Engineer: The target is a PDZ domain of human Multiple PDZ domain protein: SITLERGPDGLGFSIVGGYGSPHGDLPIYVKTVFAKGAASEDGRLKRGDQIIAVNGQSLEGVTHEEAVAILKRTKGTVTLMVLS

The starting design is a nanobody: QVQLVESGGALVQPGGSLRLSCAASGFTGTLLSMRWYRQAPGKEREWVAAILIKYNLPTYEDSVKGRFTISRDDARNTVYLQMNSLKPEDTAVYYCAADIGYKSGRRPGAIYETHWGQGTQVTVSS

Folding the sequences together gives this model.
Amino acid sequence: SITLERGPDGLGFSIVGGYGSPHGDLPIYVKTVFAKGAASEDGRLKRGDQIIAVNGQSLEGVTHEEAVAILKRTKGTVTLMVLS
Amino acid sequence: QVQLVESGGALVQPGGSLRLSCAASGFTGTLLSMRWYRQAPGKEREWVAAILIKYNLPTYEDSVKGRFTISRDDARNTVYLQMNSLKPEDTAVYYCAADIGYKSGRRPGAIYETHWGQGTQVTVSS
């Protein structure tokens, strides 16, 4: 797992995928790790990593929009369960 | 109707141990994860621990790692939180949550629901 501390620049990554996407049902993957933000400061999260849970909440079967909402609701520390 | 019932909360001395349980019932979908949260007076609810059902994979918030252990009994859809080396800062109402996925209609798809219990009080005397 990877624990990020949300700062003023946010978590600092974007995601792609989700259930019902135009390209079919996909896992949630990291699309971009931005130059600023918690993810780049930590350094472990990489483009293409699959996020399977956020603070223990499973992302199995979620839509892209549900995954975004789950991430946006987090405050302070965020623990990501990741498959590389 | 989905029900989550927490139990096991008590008053204990610092350094002590407690075992909480959360029993889930009344659902027809797939149990995806079960999570423990806690809320101290005047503070926001914070995530503590969870287990991902598909992977049988526990995960923990950093401050409880090594002290708390989550486990489950598949036959009864029940999870446990073993809390060791308790500190006054662990004092809170502990809540269980379950994430449940359902198939929707004729299309392959999930309806995702999160359900919460009523909470059980843990007090670590100071």

How does it sit?

Analyst: The structures and binding effects here are a model's predictions, plausible guesses rather than measurements. Numbering is sequential along each chain, not an antibody scheme. Binder S33, R35, W47, A50 and Y112 gather around the target's N55 to S58 loop. CDR2 covers target strand residues I52, A53 and M81, and framework E44 forms a salt bridge with target K75.

Engineer: What do the binder substitutions S33T, G109F and T114E do?

Analyst: S33 hydrogen-bonds to the target's S58 backbone, while G109 and T114 graze target Y19 and Q57, respectively. This candidate ranks far lower, with no reliable placement. Threonine keeps a hydroxyl, but its extra methyl may crowd the loop.

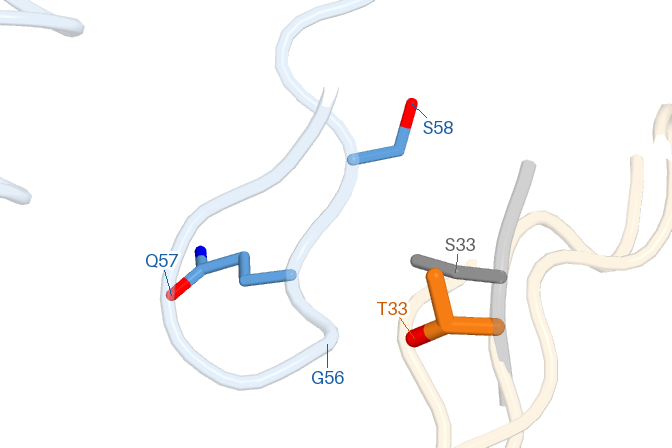
S33T beside target G56, Q57 and S58, with the old side chain gray, the new orange and target residues blue. Dashes in these pictures mark polar contacts in a single prediction; some don't hold up in repeat predictions, and the text doesn't count them.

Engineer: And A50S, P58L and P108S?

Analyst: A50 rests against target G56, P58 brushes target M81, and P108 skims target Y19. The modelled interaction gets much weaker, and the pose is uncertain. Losing the prolines could loosen the binder's loops.

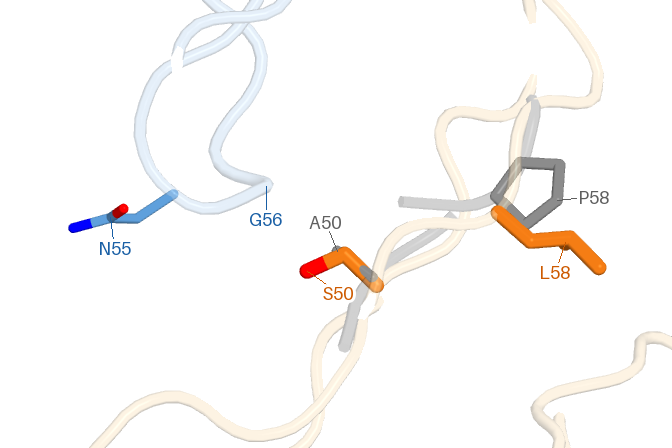
A50S and P58L with target N55 and G56.

Engineer: What about R35S, P108V and Y112L?

Analyst: R35 lies against target G56 and Q57, and P108 skims target Y19. Y112 hydrogen-bonds to the target's Q57 and S58 backbone and touches its V62. The candidate underperforms badly in silico, without a dependable pose. Leucine cannot supply tyrosine's hydrogen bonds, which may contribute.

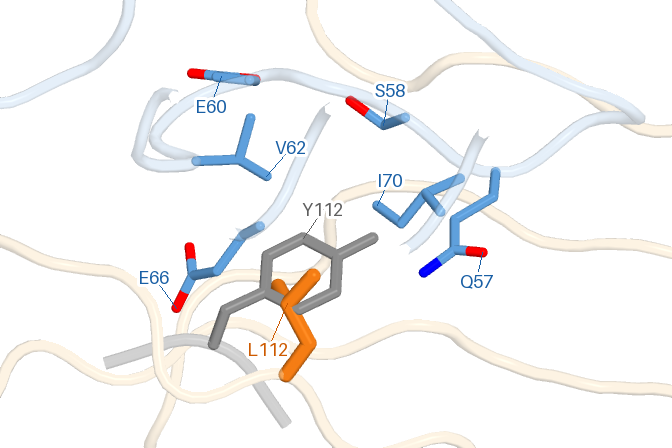
Y112L with target Q57, S58 and V62.

Engineer: How do A50M, P108L and A110V fare?

Analyst: A50 meets target G56, P108 and A110 graze target Y19, and A110 also brushes target G61. Predicted affinity is far lower. The placement is unresolved, but methionine may be too long for the space alanine fills.

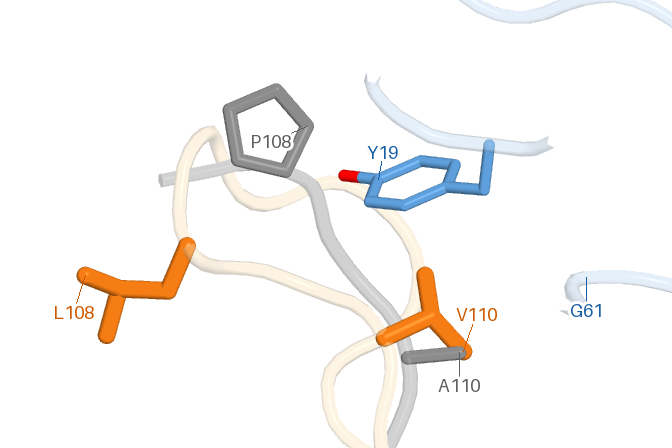
A110V and P108L, laid onto the earlier design's pose, with target Y19 and G61.

Engineer: Take R35Q, Y55W and Y112F.

Analyst: R35 and Y112 both contact target Q57, and Y55 leans on target I52. This is a much poorer predicted binder, with no trustworthy pose. Phenylalanine keeps the ring but loses the hydrogen-bonding hydroxyl, one possible cause.

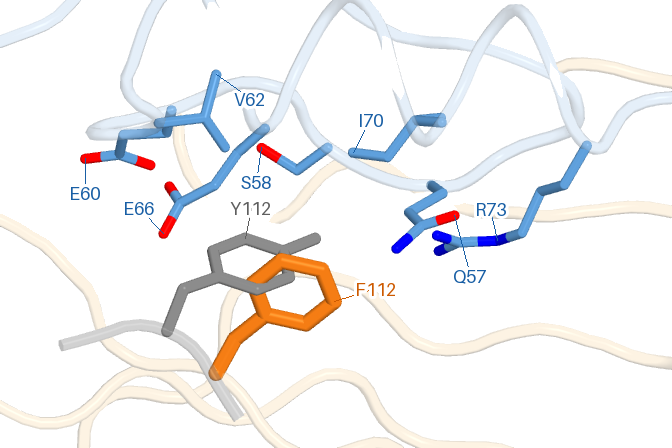
Y112F with target Q57, S58 and V62.

Engineer: What happens with S33N, G101A and P108G?

Analyst: S33 bonds to the target's S58 backbone, G101 has no steady partner, and P108 skims target Y19. The candidate ranks far lower and cannot be placed reliably. Asparagine may misalign the backbone bond, or CDR3 may change shape.

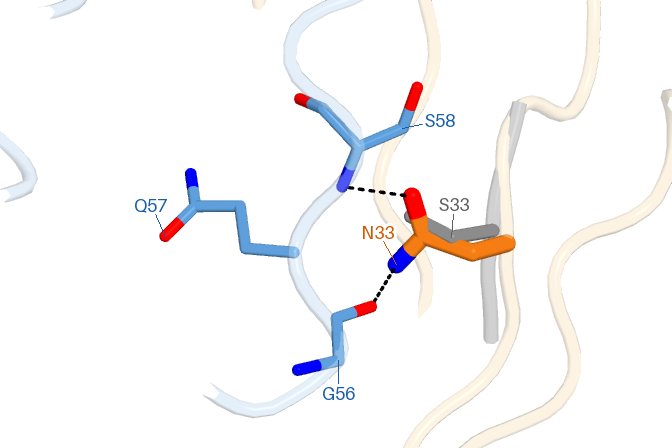
S33N with target G56, Q57 and S58.

Engineer: And R35Y, L57F and G109A?

Analyst: R35 touches target G56 and Q57, L57 rests on target M81, and G109 grazes target Y19. The modelled interaction gets far weaker, leaving the contacts unknown. Rigid rings may fit poorly where more adaptable side chains sit.

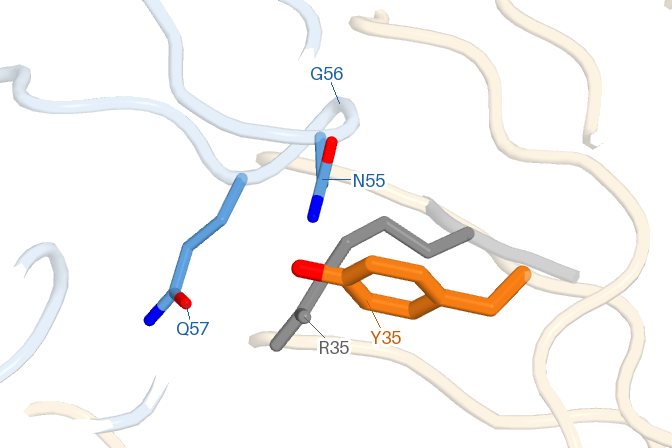
R35Y with target N55, G56 and Q57.

Engineer: What of D99T, P108Y and Y112F?

Analyst: D99 lightly touches target Q57 and S58, the residues Y112 hydrogen-bonds to, and P108 skims target Y19. Predicted affinity is much lower, and no clear pose emerges. The missing hydroxyl is again a suspect, though it is not isolated.

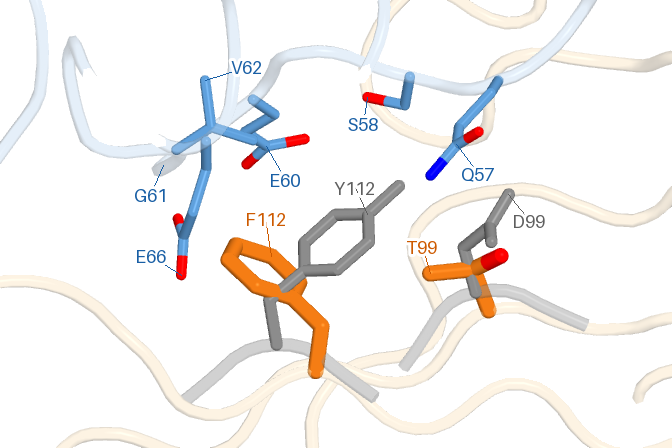
Y112F and D99T with target Q57, S58 and V62.

Engineer: Suppose the substitutions are S33E, L57Y and Y112H.

Analyst: S33 and Y112 both bond to the target's S58 backbone, and L57 meets target M81. This candidate heavily underperforms in silico, with its position in doubt. It may disturb both backbone bonds at once.

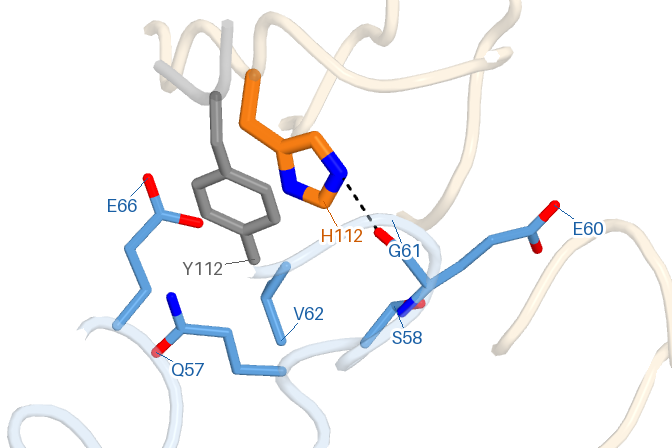
Y112H with target Q57, S58 and V62.

Engineer: How about S33N, D99T and A110H?

Analyst: S33 bonds to target S58, D99 brushes target Q57 and S58, and A110 grazes target Y19 and G61. The result is a far poorer predicted binder, with no credible contacts to explain why. S33N and D99T each recur from earlier losses, but neither appears alone.

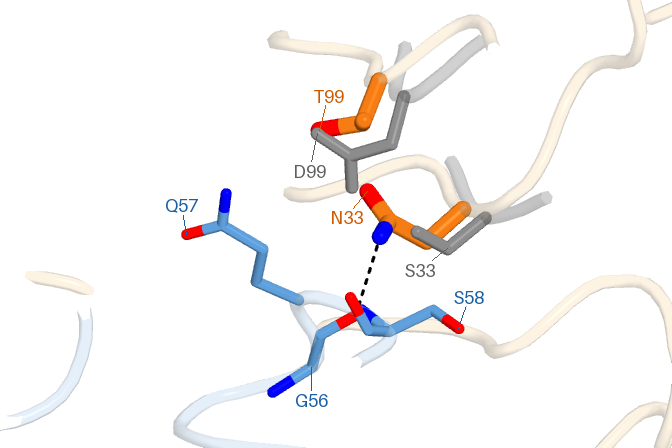
S33N and D99T with target G56, Q57 and S58.

Engineer: What do L52I, L57V and G109L give?

Analyst: L52 covers target I52, A53 and S58, L57 meets target M81, and G109 grazes target Y19. The ranking is about the same, so the starting design stays. Binder I52 touches target A53 and G56, V57 keeps target M81, and L109 reaches target E60 and G61. Binder R106 and R107 also gain hydrogen bonds to target Y19 and G61. Aliphatic swaps seem tolerable over the hydrophobic strand residues, but the added contacts bring no net gain.

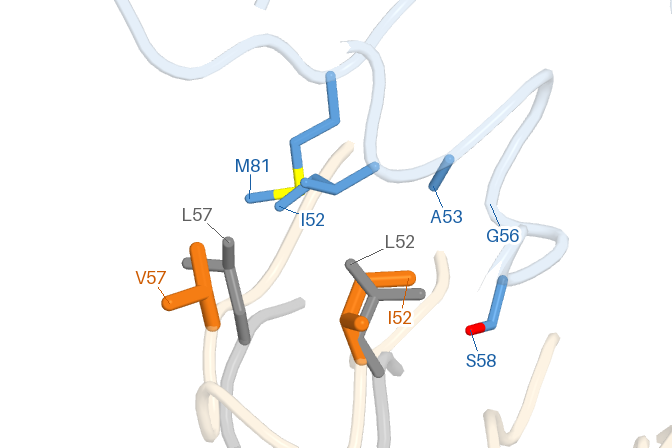
L52I and L57V with target I52, A53, G56, S58 and M81.

Engineer: And R35P, Y55F and G109N?

Analyst: R35 lies along target G56 and Q57, Y55 on target I52, and G109 near target Y19. The candidate ranks far lower and has no settled pose. Proline might distort the binder strand that carries position 35.

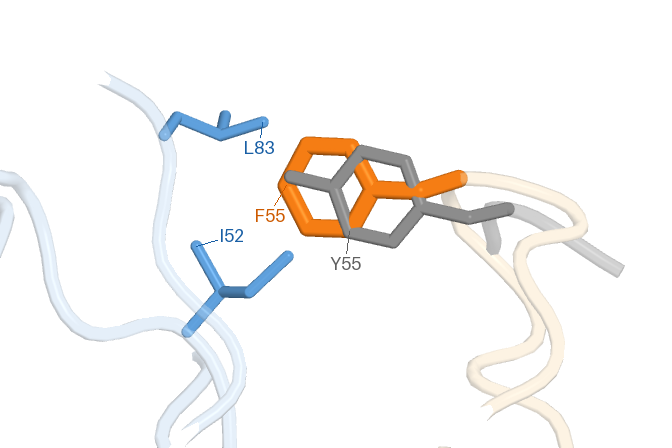
Y55F with target I52 and L83.

Engineer: What about L32N, R35A and K54A?

Analyst: L32 rests on target E60, which K54 only brushes, and R35 contacts target G56 and Q57. Predicted affinity is lower. The pose is unreliable, but the substitutions plausibly remove packing surface and positive charge near the target's acidic E60.

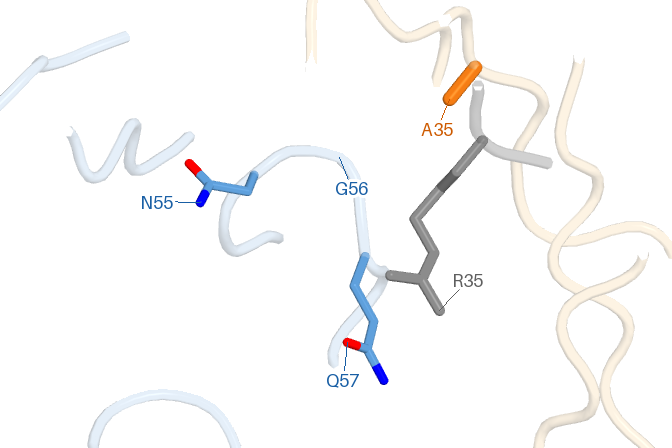
R35A with target N55, G56 and Q57.

Engineer: Consider S33H, R107Y and G109V.

Analyst: S33 bonds to the target's S58 backbone, while R107 and G109 skim target Y19. The modelled interaction is essentially unchanged, and nothing carries forward. H33 keeps the backbone bond, Y107 lies against target Y19 and T63, and V109 pairs its backbone with that of target G61. CDR2 gains polar contacts with target E60 but loses its packing against target I52 and A53, so the changes may cancel.

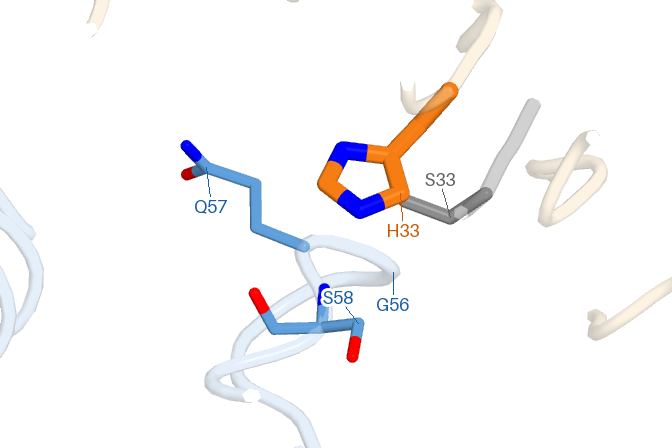
S33H with target G56, Q57 and S58.

Engineer: How do R35L, P108S and A110R fare?

Analyst: R35 touches target G56 and Q57, P108 grazes target Y19, and A110 brushes target Y19 and G61. This candidate outperforms the start in silico and becomes the best design so far, carrying all three substitutions forward.

L35 touches only target G56, while S108 and R110 make glancing contacts. Binder S33 moves its hydrogen bond to the target's G56 backbone, L52 gains target M81, and D62 bonds to target T3, though Y112 loses target Q57. A small shift in seating may explain the gain, but no single substitution can take credit.

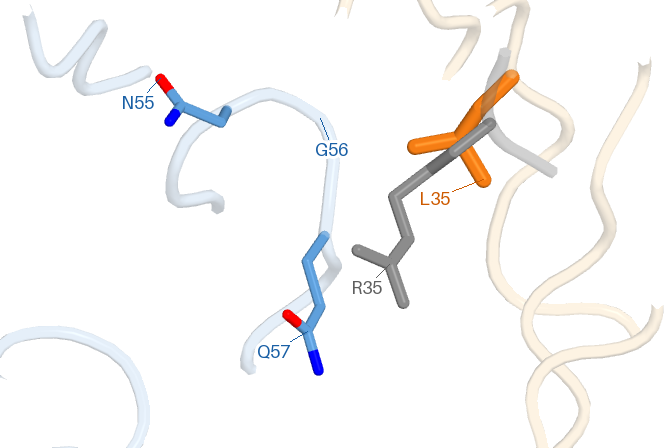
R35L with target N55, G56 and Q57.

Engineer: On that design, what do Y55I, L57H and T59L do?

Analyst: Y55 covers target I52 and L83, while L57 and T59 meet target M81. The candidate ranks far below the best design so far, without a reliable pose, and is dropped. Removing tyrosine's broad ring and putting polar histidine beside methionine may spoil this hydrophobic patch.

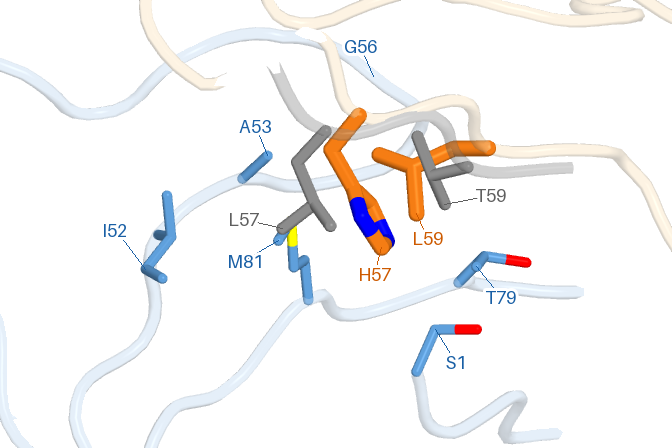
T59L and L57H with target I52, A53, T79 and M81.

Engineer: And L35R, G101L and K103R?

Analyst: L35 rests on target G56, while G101 and K103 have no steady target contact. This is a far better predicted binder and becomes the best design so far.

The restored R35 spans target G56 and Q57, L101 settles against target G61, and R103 still lacks a steady partner. Binder S33 returns to the target's S58 backbone, L32 gains target S58, and E44 forms its salt bridge with target K75, while the contacts of L52 with target M81 and D62 with target T3 disappear. Glycine leaves backbone exposed, so leucine plausibly adds close packing at target G61 while arginine reseats the binder. Their contributions are not separated.

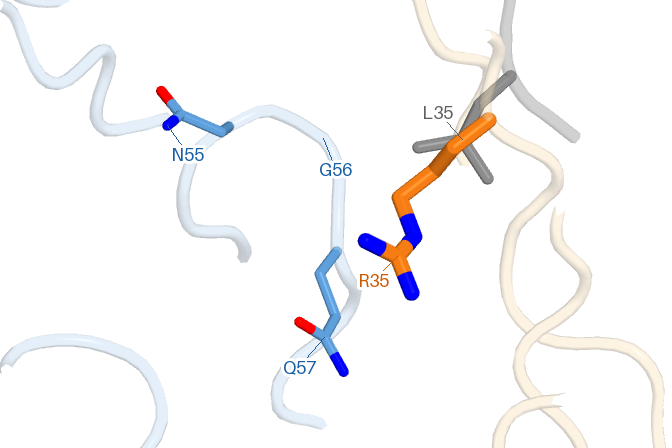
L35R with target N55, G56 and Q57.

Engineer: Which design is best overall?

Analyst: That one, which ranks far above the start and has a confidently predicted interface. It carries G101L, K103R, P108S and A110R: QVQLVESGGALVQPGGSLRLSCAASGFTGTLLSMRWYRQAPGKEREWVAAILIKYNLPTYEDSVKGRFTISRDDARNTVYLQMNSLKPEDTAVYYCAADILYRSGRRSGRIYETHWGQGTQVTVSS

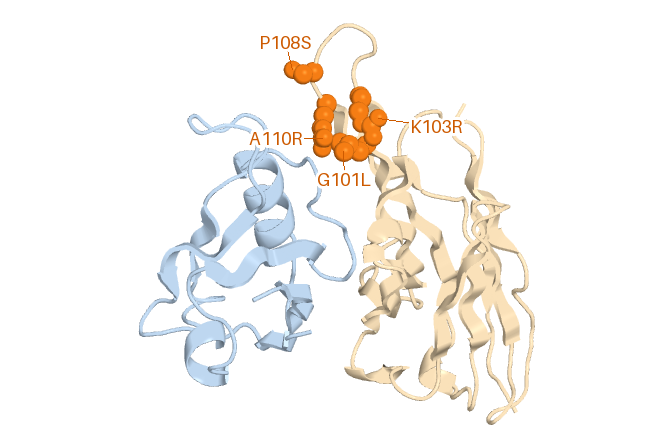
The final complex, with the target pale blue, the binder pale orange and side chains that differ from the start as orange spheres.

Engineer: What does this target want from a binder?

Analyst: The predictions favor hydrogen bonds to the target's N55 to S58 loop, supplied by binder S33 and the aromatic W47 and Y112, with small A50 and long R35 packed alongside. Histidine at 33 and leucine at 35 also fit in particular combinations. They favor aliphatic side chains at binder 52 and 57, joined by Y55 and T59, over target I52, A53 and M81, and acidic E44 opposite target K75. In the final CDR3, L101 covers target G61 and R110 reaches target Y19.

They disfavor candidates that replace binder Y112 or Y55, enlarge A50, or put a ring at 57. Those substitutions always come with others, so each warning is an inference.